Redesigning a minibinder against an archaeal winged helix-turn-helix regulator

The target was a winged helix-turn-helix transcriptional regulator from a Methanomicrobia archaeon, possibly a single domain of the full protein.

Target sequence: MKLSPRESELLEDANIFEHPVRCQIVELLAEQPMHINALSRALGEERGLVGYHLSTLQEHGFVTSKYKIFFLLEQRGIALRLYTVTDKVAAAKAKSG

Starting binder, 85 residues: SAERDAYLKRVGDQYEDLNVEVVEPFQAINRLADPAERRREQRRASREAIARYERLLAENPAAFEAEPDLAAEARGNIEMFKRVL

In silico complex, binder last:
Amino acid sequence: MKLSPRESELLEDANIFEHPVRCQIVELLAEQPMHINALSRALGEERGLVGYHLSTLQEHGFVTSKYKIFFLLEQRGIALRLYTVTDKVAAAKAKSG
Amino acid sequence: SAERDAYLKRVGDQYEDLNVEVVEPFQAINRLADPAERRREQRRASREAIARYERLLAENPAAFEAEPDLAAEARGNIEMFKRVL
Repeated sequence: MKLSPRESELLEDANIFEHPVRCQIVELLAEQPMHINALSRALGEERGLVGYHLSTLQEHGFVTSKYKIFFLLEQRGIALRLYTVTDKVAAAKAKSG
Repeated sequence: SAERDAYLKRVGDQYEDLNVEVVEPFQAINRLADPAERRREQRRASREAIARYERLLAENPAAFEAEPDLAAEARGNIEMFKRVL
């Protein structure tokens, strides 16, 4: 049996959320944007593992990121990557499939 | 190669993680009410940040050669922190 492109996408999306860490990341980010250090602490997981799952979520369109500059001293800022959920998460939660 | 791409990604991720770890202490330090304590803590955190950026660069010369903009960013951060000392 062949799946339509839409049906195949929905199955891949469900598979992405099967991993408990990815599900937890999405739940946390749905509440507020967070940088990876905050996610790692909230989950009790290593930053490398969290970063890997963030990359997966981003590749599939569930999460996006932007840099925000933090000025620690007067003249130069350090850019931190903040992650947020996309509208694709809301669509998936609505149980549209 | 897939191994080289994975290595470069890992070093880039380490750099971004280090940026977070460097920024976080300064949020609390910069709110200290006592100016002398604040300056002392800023210098301590700056020395730690410098050491960590220098170690990352030194341990991964091939990665930063392949990513010269990232290397310049890391070195710029080091120079910023050195100005506080």

The target's site had a polar, basic side, including His35, Asn37, Arg41 and Arg47, and a hydrophobic patch of Phe70, Leu72, Leu73, Ile78 and Leu80, edged by Arg76. Binder helix 1 ran across both, while helix 4 met the patch. All structures and effects were computed, each effect being judged from how a structure predictor scored the interface, with nothing measured at the bench.

1. The first swap was valine 23 to glutamine, in binder helix 1. The valine sat against target Phe70, Leu72, Ile78 and Leu80. By the score, the variant was far inferior to the starting design, and it could not be placed reliably on the target. A polar amide probably suited this hydrophobic patch poorly.

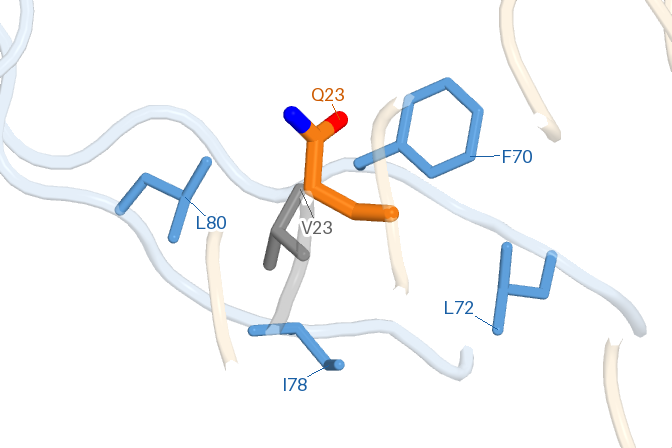
Valine 23 to glutamine, with the old side chain gray, the new one orange, and target Phe70, Leu72, Ile78 and Leu80 blue. The close-ups each come from a single predicted structure, whose polar contacts are dashed; the text follows the consensus of the predictions, so the two can differ.

2. This variant combined asparagine 19 to tyrosine, valine 22 to alanine and asparagine 30 to aspartate. Binder Asn19 rested on target Ile78, Val22 grazed target Leu72 and Ile78, and Asn30 hydrogen-bonded to the Leu72 backbone. The set was predicted to be very harmful, leaving no dependable binding mode. Tyrosine's bulk or the loss of a hydrogen-bond donor at position 30 may have mattered, but neither was isolated.

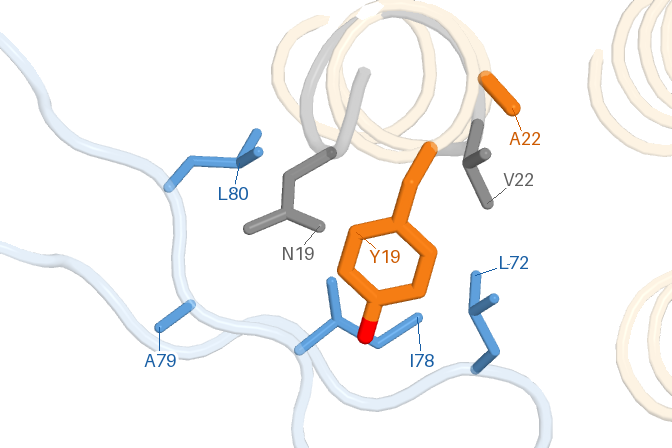
Asparagine 19 to tyrosine and valine 22 to alanine, beside target Leu72, Ile78, Ala79 and Leu80.

3. Next came glutamate 16 to aspartate, glutamine 27 to glutamate and tyrosine 53 to valine. Binder Glu16 hydrogen-bonded to target Tyr67 and paired with target Arg81, while the other two brushed target Phe70 and Ile78, respectively. The swaps were expected to reduce affinity sharply. No trustworthy complex emerged to show which was responsible.

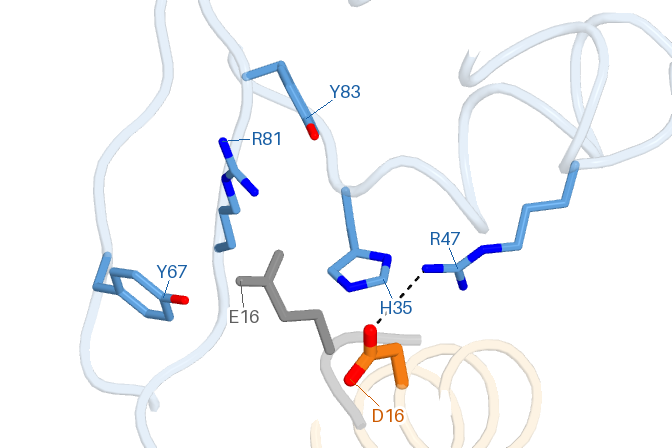
Glutamate 16 to aspartate, with target His35, Arg47, Tyr67, Arg81 and Tyr83.

4. Aspartate 17 to glycine removed a helix 1 side chain that lay against target Arg47. The swap was predicted to be helpful, and this variant became the current lead. The glycine backbone hydrogen-bonded to target Asn37, and binder Glu16 gained packing against target Ile36 and Arg81 while losing its bond to Tyr67. Removing the side chain may have let the helix settle closer.

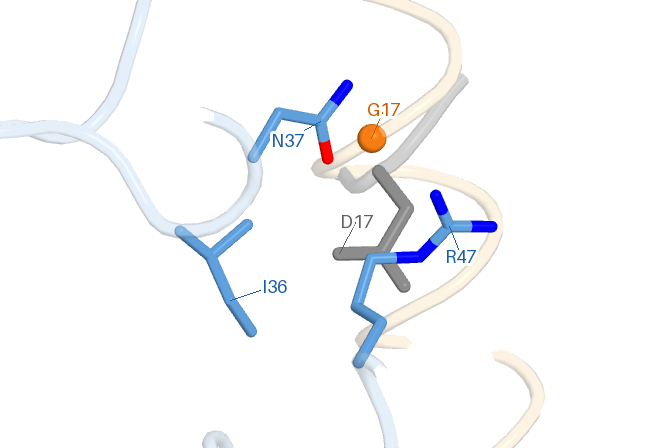
Aspartate 17 to glycine, near target Ile36, Asn37 and Arg47.

5. Glutamate 16 to aspartate was joined by valine 20 to glutamate and glutamate 24 to arginine. Binder Glu16 engaged target Ile36, Arg81 and Tyr83; Val20 touched target His35, Asn37 and Leu80; and Glu24 formed a salt bridge with target Arg41. The variant was far inferior to the current lead by the score, and its placement was uncertain. Putting a positive charge near Arg41 was one plausible cause.

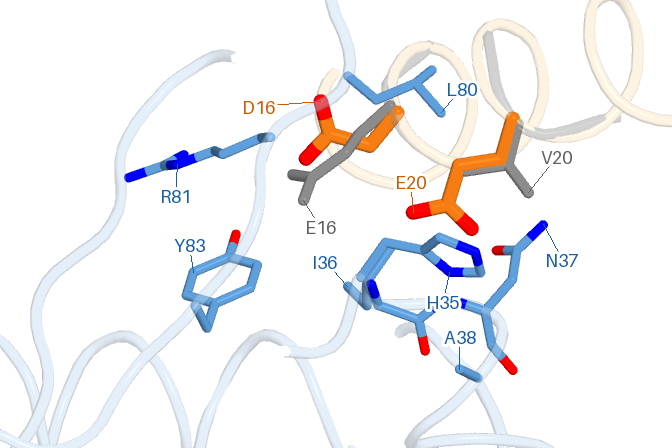
Glutamate 16 to aspartate and valine 20 to glutamate, overlaid on the earlier pose with target His35, Ile36, Asn37 and Arg81.

6. The swaps were glutamate 16 to aspartate, asparagine 19 to serine and arginine 83 to glutamine. Binder Glu16 paired with target Arg81, Asn19 touched target Ile78, and Arg83 lay near the like charge of target Arg76. A large drop in affinity was expected, and no clear docking was found. Any relief of repulsion was perhaps outweighed by shortening two contacting side chains.

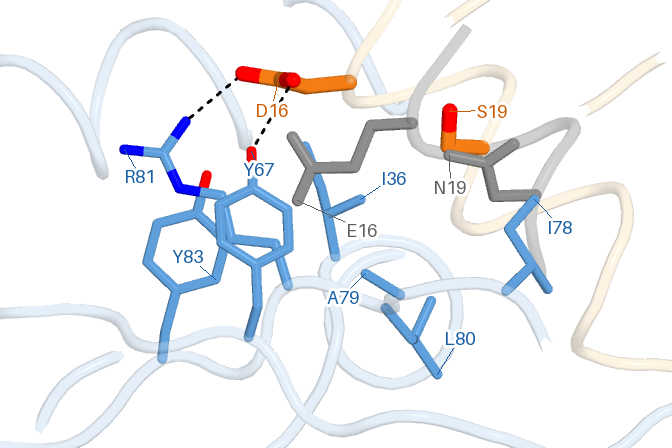
Glutamate 16 to aspartate and asparagine 19 to serine, with target Ile36, Ile78, Arg81 and Tyr83.

7. This variant carried glutamate 16 to aspartate, valine 20 to glutamate and phenylalanine 26 to tryptophan. The old residues met target Ile36, Arg81 and Tyr83; His35, Asn37 and Leu80; and Leu72, respectively. Superior by the score, it became the current lead. Binder Asp16 kept the Arg81 salt bridge, Glu20 hydrogen-bonded to the backbone of target Ile36 and Asn37, and Trp26 covered target Leu72 and Leu73. Binder Glu21 gained a bond to Asn37, while Glu24 lost its bridge to target Arg41. The backbone bonds and larger ring could both have helped. The contrast with variant 5 cast suspicion on arginine at binder position 24.

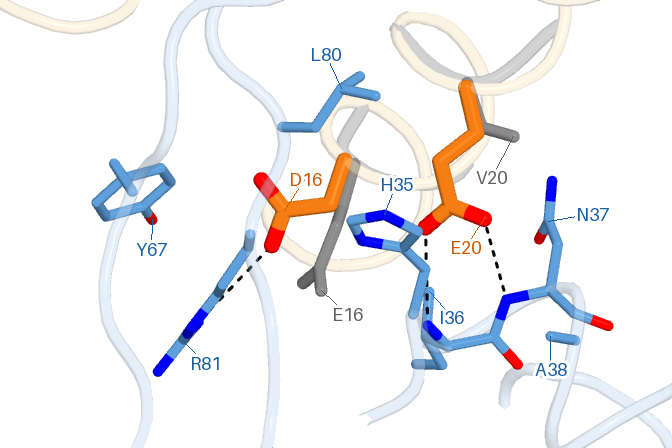
Valine 20 to glutamate and glutamate 16 to aspartate, beside target His35, Ile36, Asn37 and Arg81.

8. Glutamate 21 to leucine replaced a residue that hydrogen-bonded to target Asn37 and formed a salt bridge with target Arg47. The swap was predicted to be harmful. Leucine only skimmed Asn37, and new bonds from helix 4 to target Arg76 did not compensate. This polar spot apparently preferred a carboxylate to a hydrocarbon.

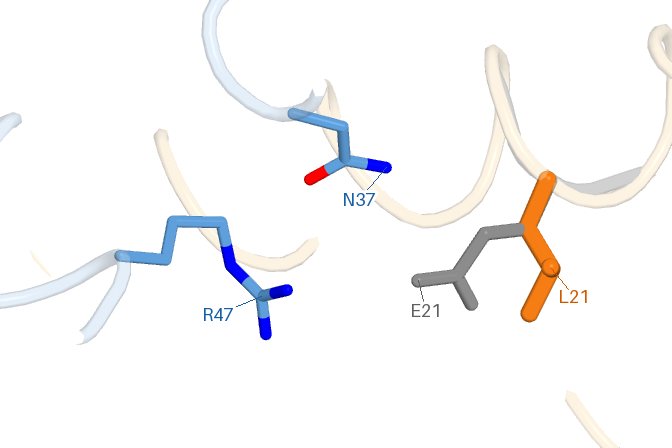
Glutamate 21 to leucine, with target Asn37 and Arg47.

9. Glutamate 24 to arginine came with tryptophan 26 to phenylalanine and alanine 33 to glutamate. Of these binder residues, only Trp26 made steady contact, with target Leu72 and Leu73. By the score, the result was far inferior. The binder shifted, and its Phe26 reached only Leu72. The smaller ring or the charge reversal could have been responsible.

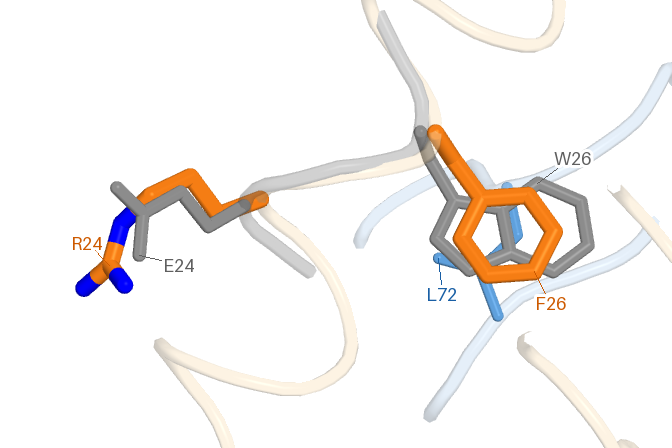
Tryptophan 26 to phenylalanine and glutamate 24 to arginine, with target Leu72 and the old binder overlaid on the new pose.

10. Glutamate 24 to arginine was then tested alone, at a position with no stable target contact in the current lead. It was expected to reduce affinity greatly, and gave no reliable complex. This swap was thus sufficient for a loss like those in variants 5 and 9. Repulsion from nearby target Arg41 was a likely reason, since charges act without touching.

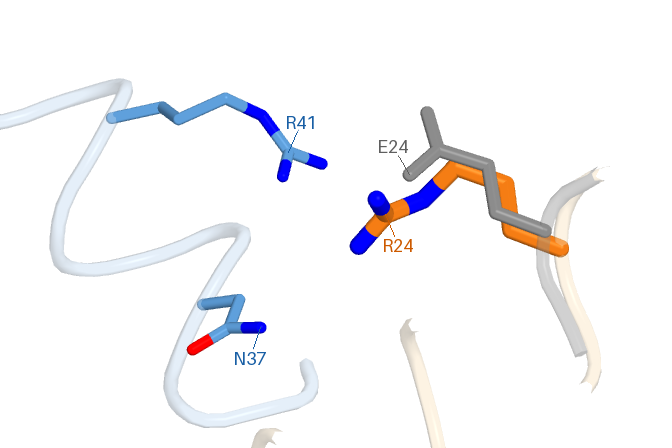
Glutamate 24 to arginine, overlaid on the earlier pose near target Asn37 and Arg41.

11. The next set was glutamate 24 to arginine, tryptophan 26 to phenylalanine and glutamate 54 to lysine. Binder Trp26 covered target Leu72 and Leu73, whereas neither glutamate had a lasting partner. The prediction was strongly harmful, with no settled binding mode. Arginine at position 24 could explain this by itself, so little was learned about the other swaps.

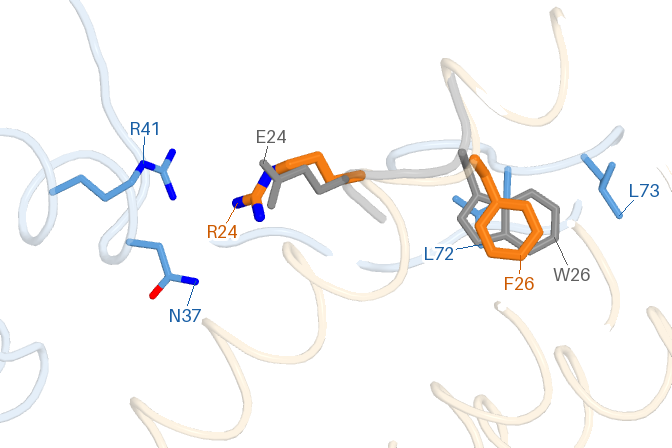
Tryptophan 26 to phenylalanine and glutamate 24 to arginine, overlaid on the earlier pose with target Asn37, Arg41, Leu72 and Leu73.

12. Helix 1 received aspartate 13 to asparagine, asparagine 19 to glutamine and glutamate 21 to leucine. The old residues contacted target Ile36; Ile78 and Ala79; and Asn37 and Arg47, respectively. The variant proved far inferior by the score. Both new amides kept the old contacts, but the leucine lost the polar ones, and binder Glu20 gave up its bonds to the target backbone. Removing two negative charges from beside a basic surface may have exceeded the cost of removing one in variant 8.

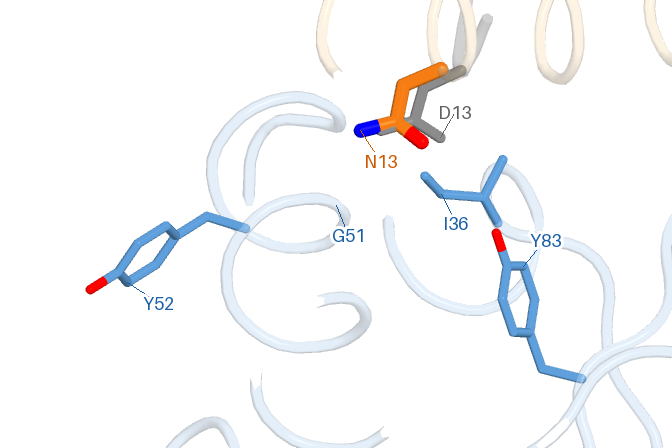
Aspartate 13 to asparagine, with target Ile36, Gly51, Tyr52 and Tyr83.

13. Glutamine 14 to leucine altered a helix 1 residue in glancing contact with target Arg47. It was predicted to be very harmful, and the binder could not be positioned with confidence. So slight a contact did not explain the loss.

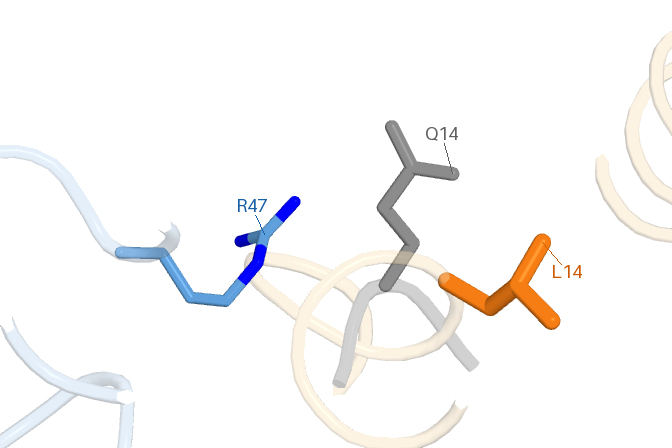
Glutamine 14 to leucine, overlaid on the earlier pose beside target Arg47.

14. This variant joined glycine 17 to leucine, glutamate 20 to threonine and valine 84 to isoleucine. Binder Gly17 bonded to target Asn37, Glu20 to the backbone of target Ile36 and Asn37, and Val84 touched target Leu73. Affinity was expected to fall steeply. The leucine lay against target Arg47 and the isoleucine also reached target Arg76, but the hydrogen bonds from binder positions 17 and 20 were gone. Extra packing seemingly could not replace them.

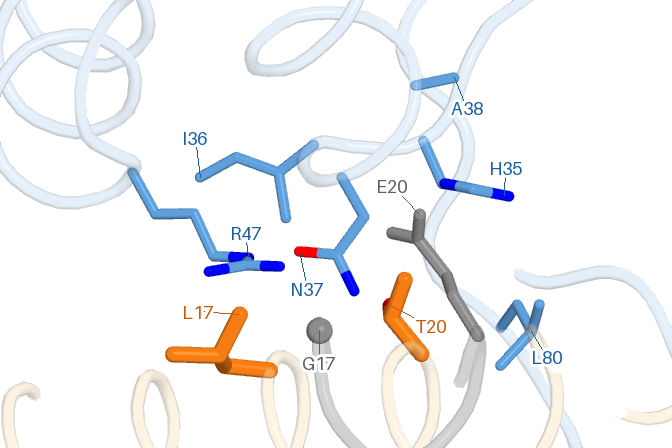
Glutamate 20 to threonine and glycine 17 to leucine, with target His35, Ile36, Asn37 and Arg47.

15. Lysine 9 to aspartate, leucine 32 to isoleucine and isoleucine 50 to valine were made together. Binder Lys9 sat near the like charge of target Arg81, and the others had no steady contact. The set was predicted to be harmless but no better, and was not kept. Binder Asp13 gained a salt bridge to target Arg47 as Asp16 lost its bridge to Arg81, possibly an even trade.

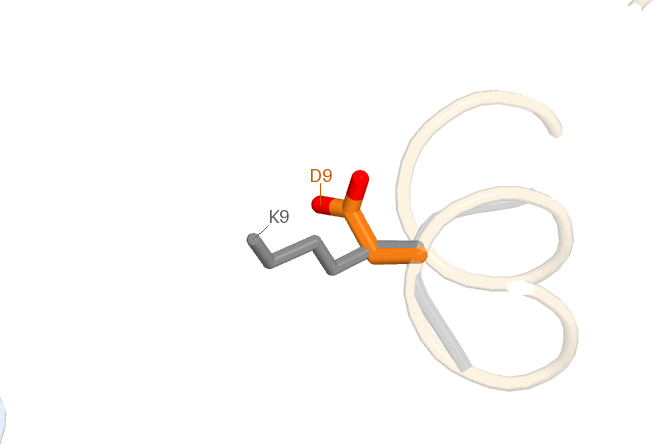
Lysine 9 to aspartate, with the old binder overlaid on the new pose and no target residue near enough to draw.

16. The swaps were aspartate 13 to asparagine, phenylalanine 81 to tyrosine and arginine 83 to valine. Binder Asp13 touched target Ile36, Phe81 rested on target Leu72 and Ile78, and Arg83 grazed target Arg76. The score marked this variant as far inferior, and no credible placement emerged. A hydroxyl in the hydrophobic patch or the lost charge at position 13 might have contributed.

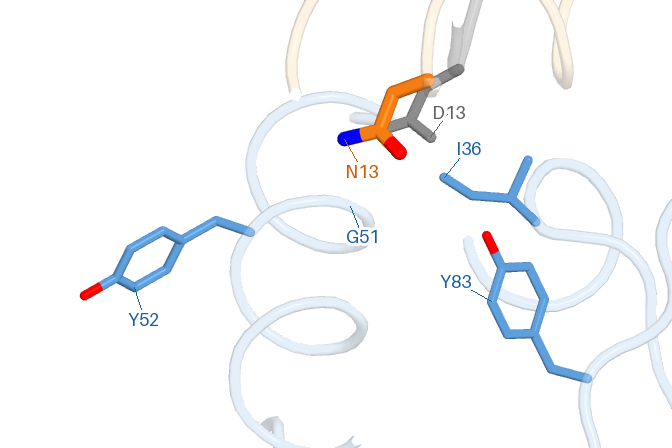
Aspartate 13 to asparagine, near target Ile36, Gly51, Tyr52 and Tyr83.

17. Glutamate 21 to aspartate shortened the side chain that engaged target Asn37 and Arg47. Expected affinity was about unchanged, so the current lead stood. In a shifted pose, the aspartate kept the Asn37 hydrogen bond, while binder Asp13 took over the Arg47 salt bridge. Together with variant 8, this suggested that chemistry mattered more here than length.

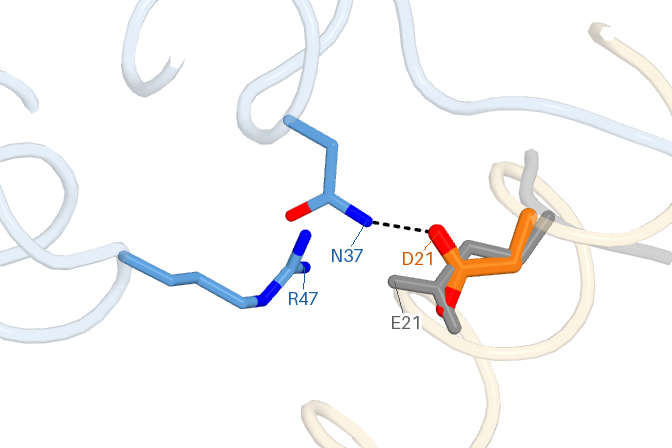
Glutamate 21 to aspartate, with target Asn37 and Arg47.

18. Alanine 33 to glutamate in a loop, alanine 49 to threonine in helix 2 and valine 84 to alanine in helix 4 were combined. Only the valine had a steady contact, with target Leu73. The set was expected to enhance affinity and became the current lead. Binder Ala84 still touched Leu73, and the other two remained without steady partners. The binder shifted so that its Asp13 and Asp16 paired with target Arg47, and its Glu20 with target Arg41. The smaller alanine may have allowed this, but no swap was isolated.

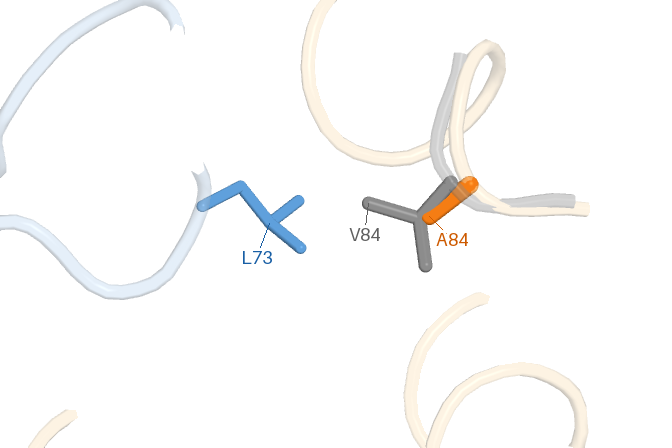
Valine 84 to alanine beside target Leu73, with the old binder overlaid on the new pose.

Variant 18 was the best overall, far superior to the start by the score and with a confidently predicted interface. It carried the swaps of variants 4, 7 and 18, giving the binder Asp16, Gly17, Glu20, Trp26, Glu33, Thr49 and Ala84.

Final sequence: SAERDAYLKRVGDQYDGLNEEVVEPWQAINRLEDPAERRREQRRASRETIARYERLLAENPAAFEAEPDLAAEARGNIEMFKRAL

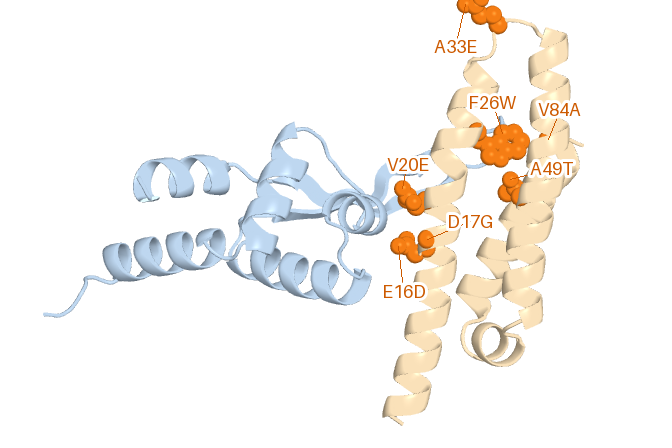
The final complex, with the target pale blue, the binder pale orange and side chains that differ from the start as orange spheres.

The predictions favored an acidic face on binder helix 1 opposite the target's basic side. Carboxylates at binder positions 13, 16 and 20 carried this part of the interface, meeting target Arg47, His35 and Arg41. Glycine was favored over aspartate at binder position 17, and either acid served at 21.

Against the target's hydrophobic patch, the favored design used nonpolar side chains: binder Val22, Val23, Trp26, Met80, Phe81 and a small Ala84, with Asn19 also resting on target Ile78. At the rim, binder Asn30 hydrogen-bonded to the backbone of target Leu72, and binder Asn77 and the Glu73 backbone to target Arg76. Of these positions, only 23 was tested alone.

The clearest things to avoid in the binder, each predicted from a single swap, were polar glutamine at 23, positively charged arginine at 24, and leucine in place of Glu21 or Gln14.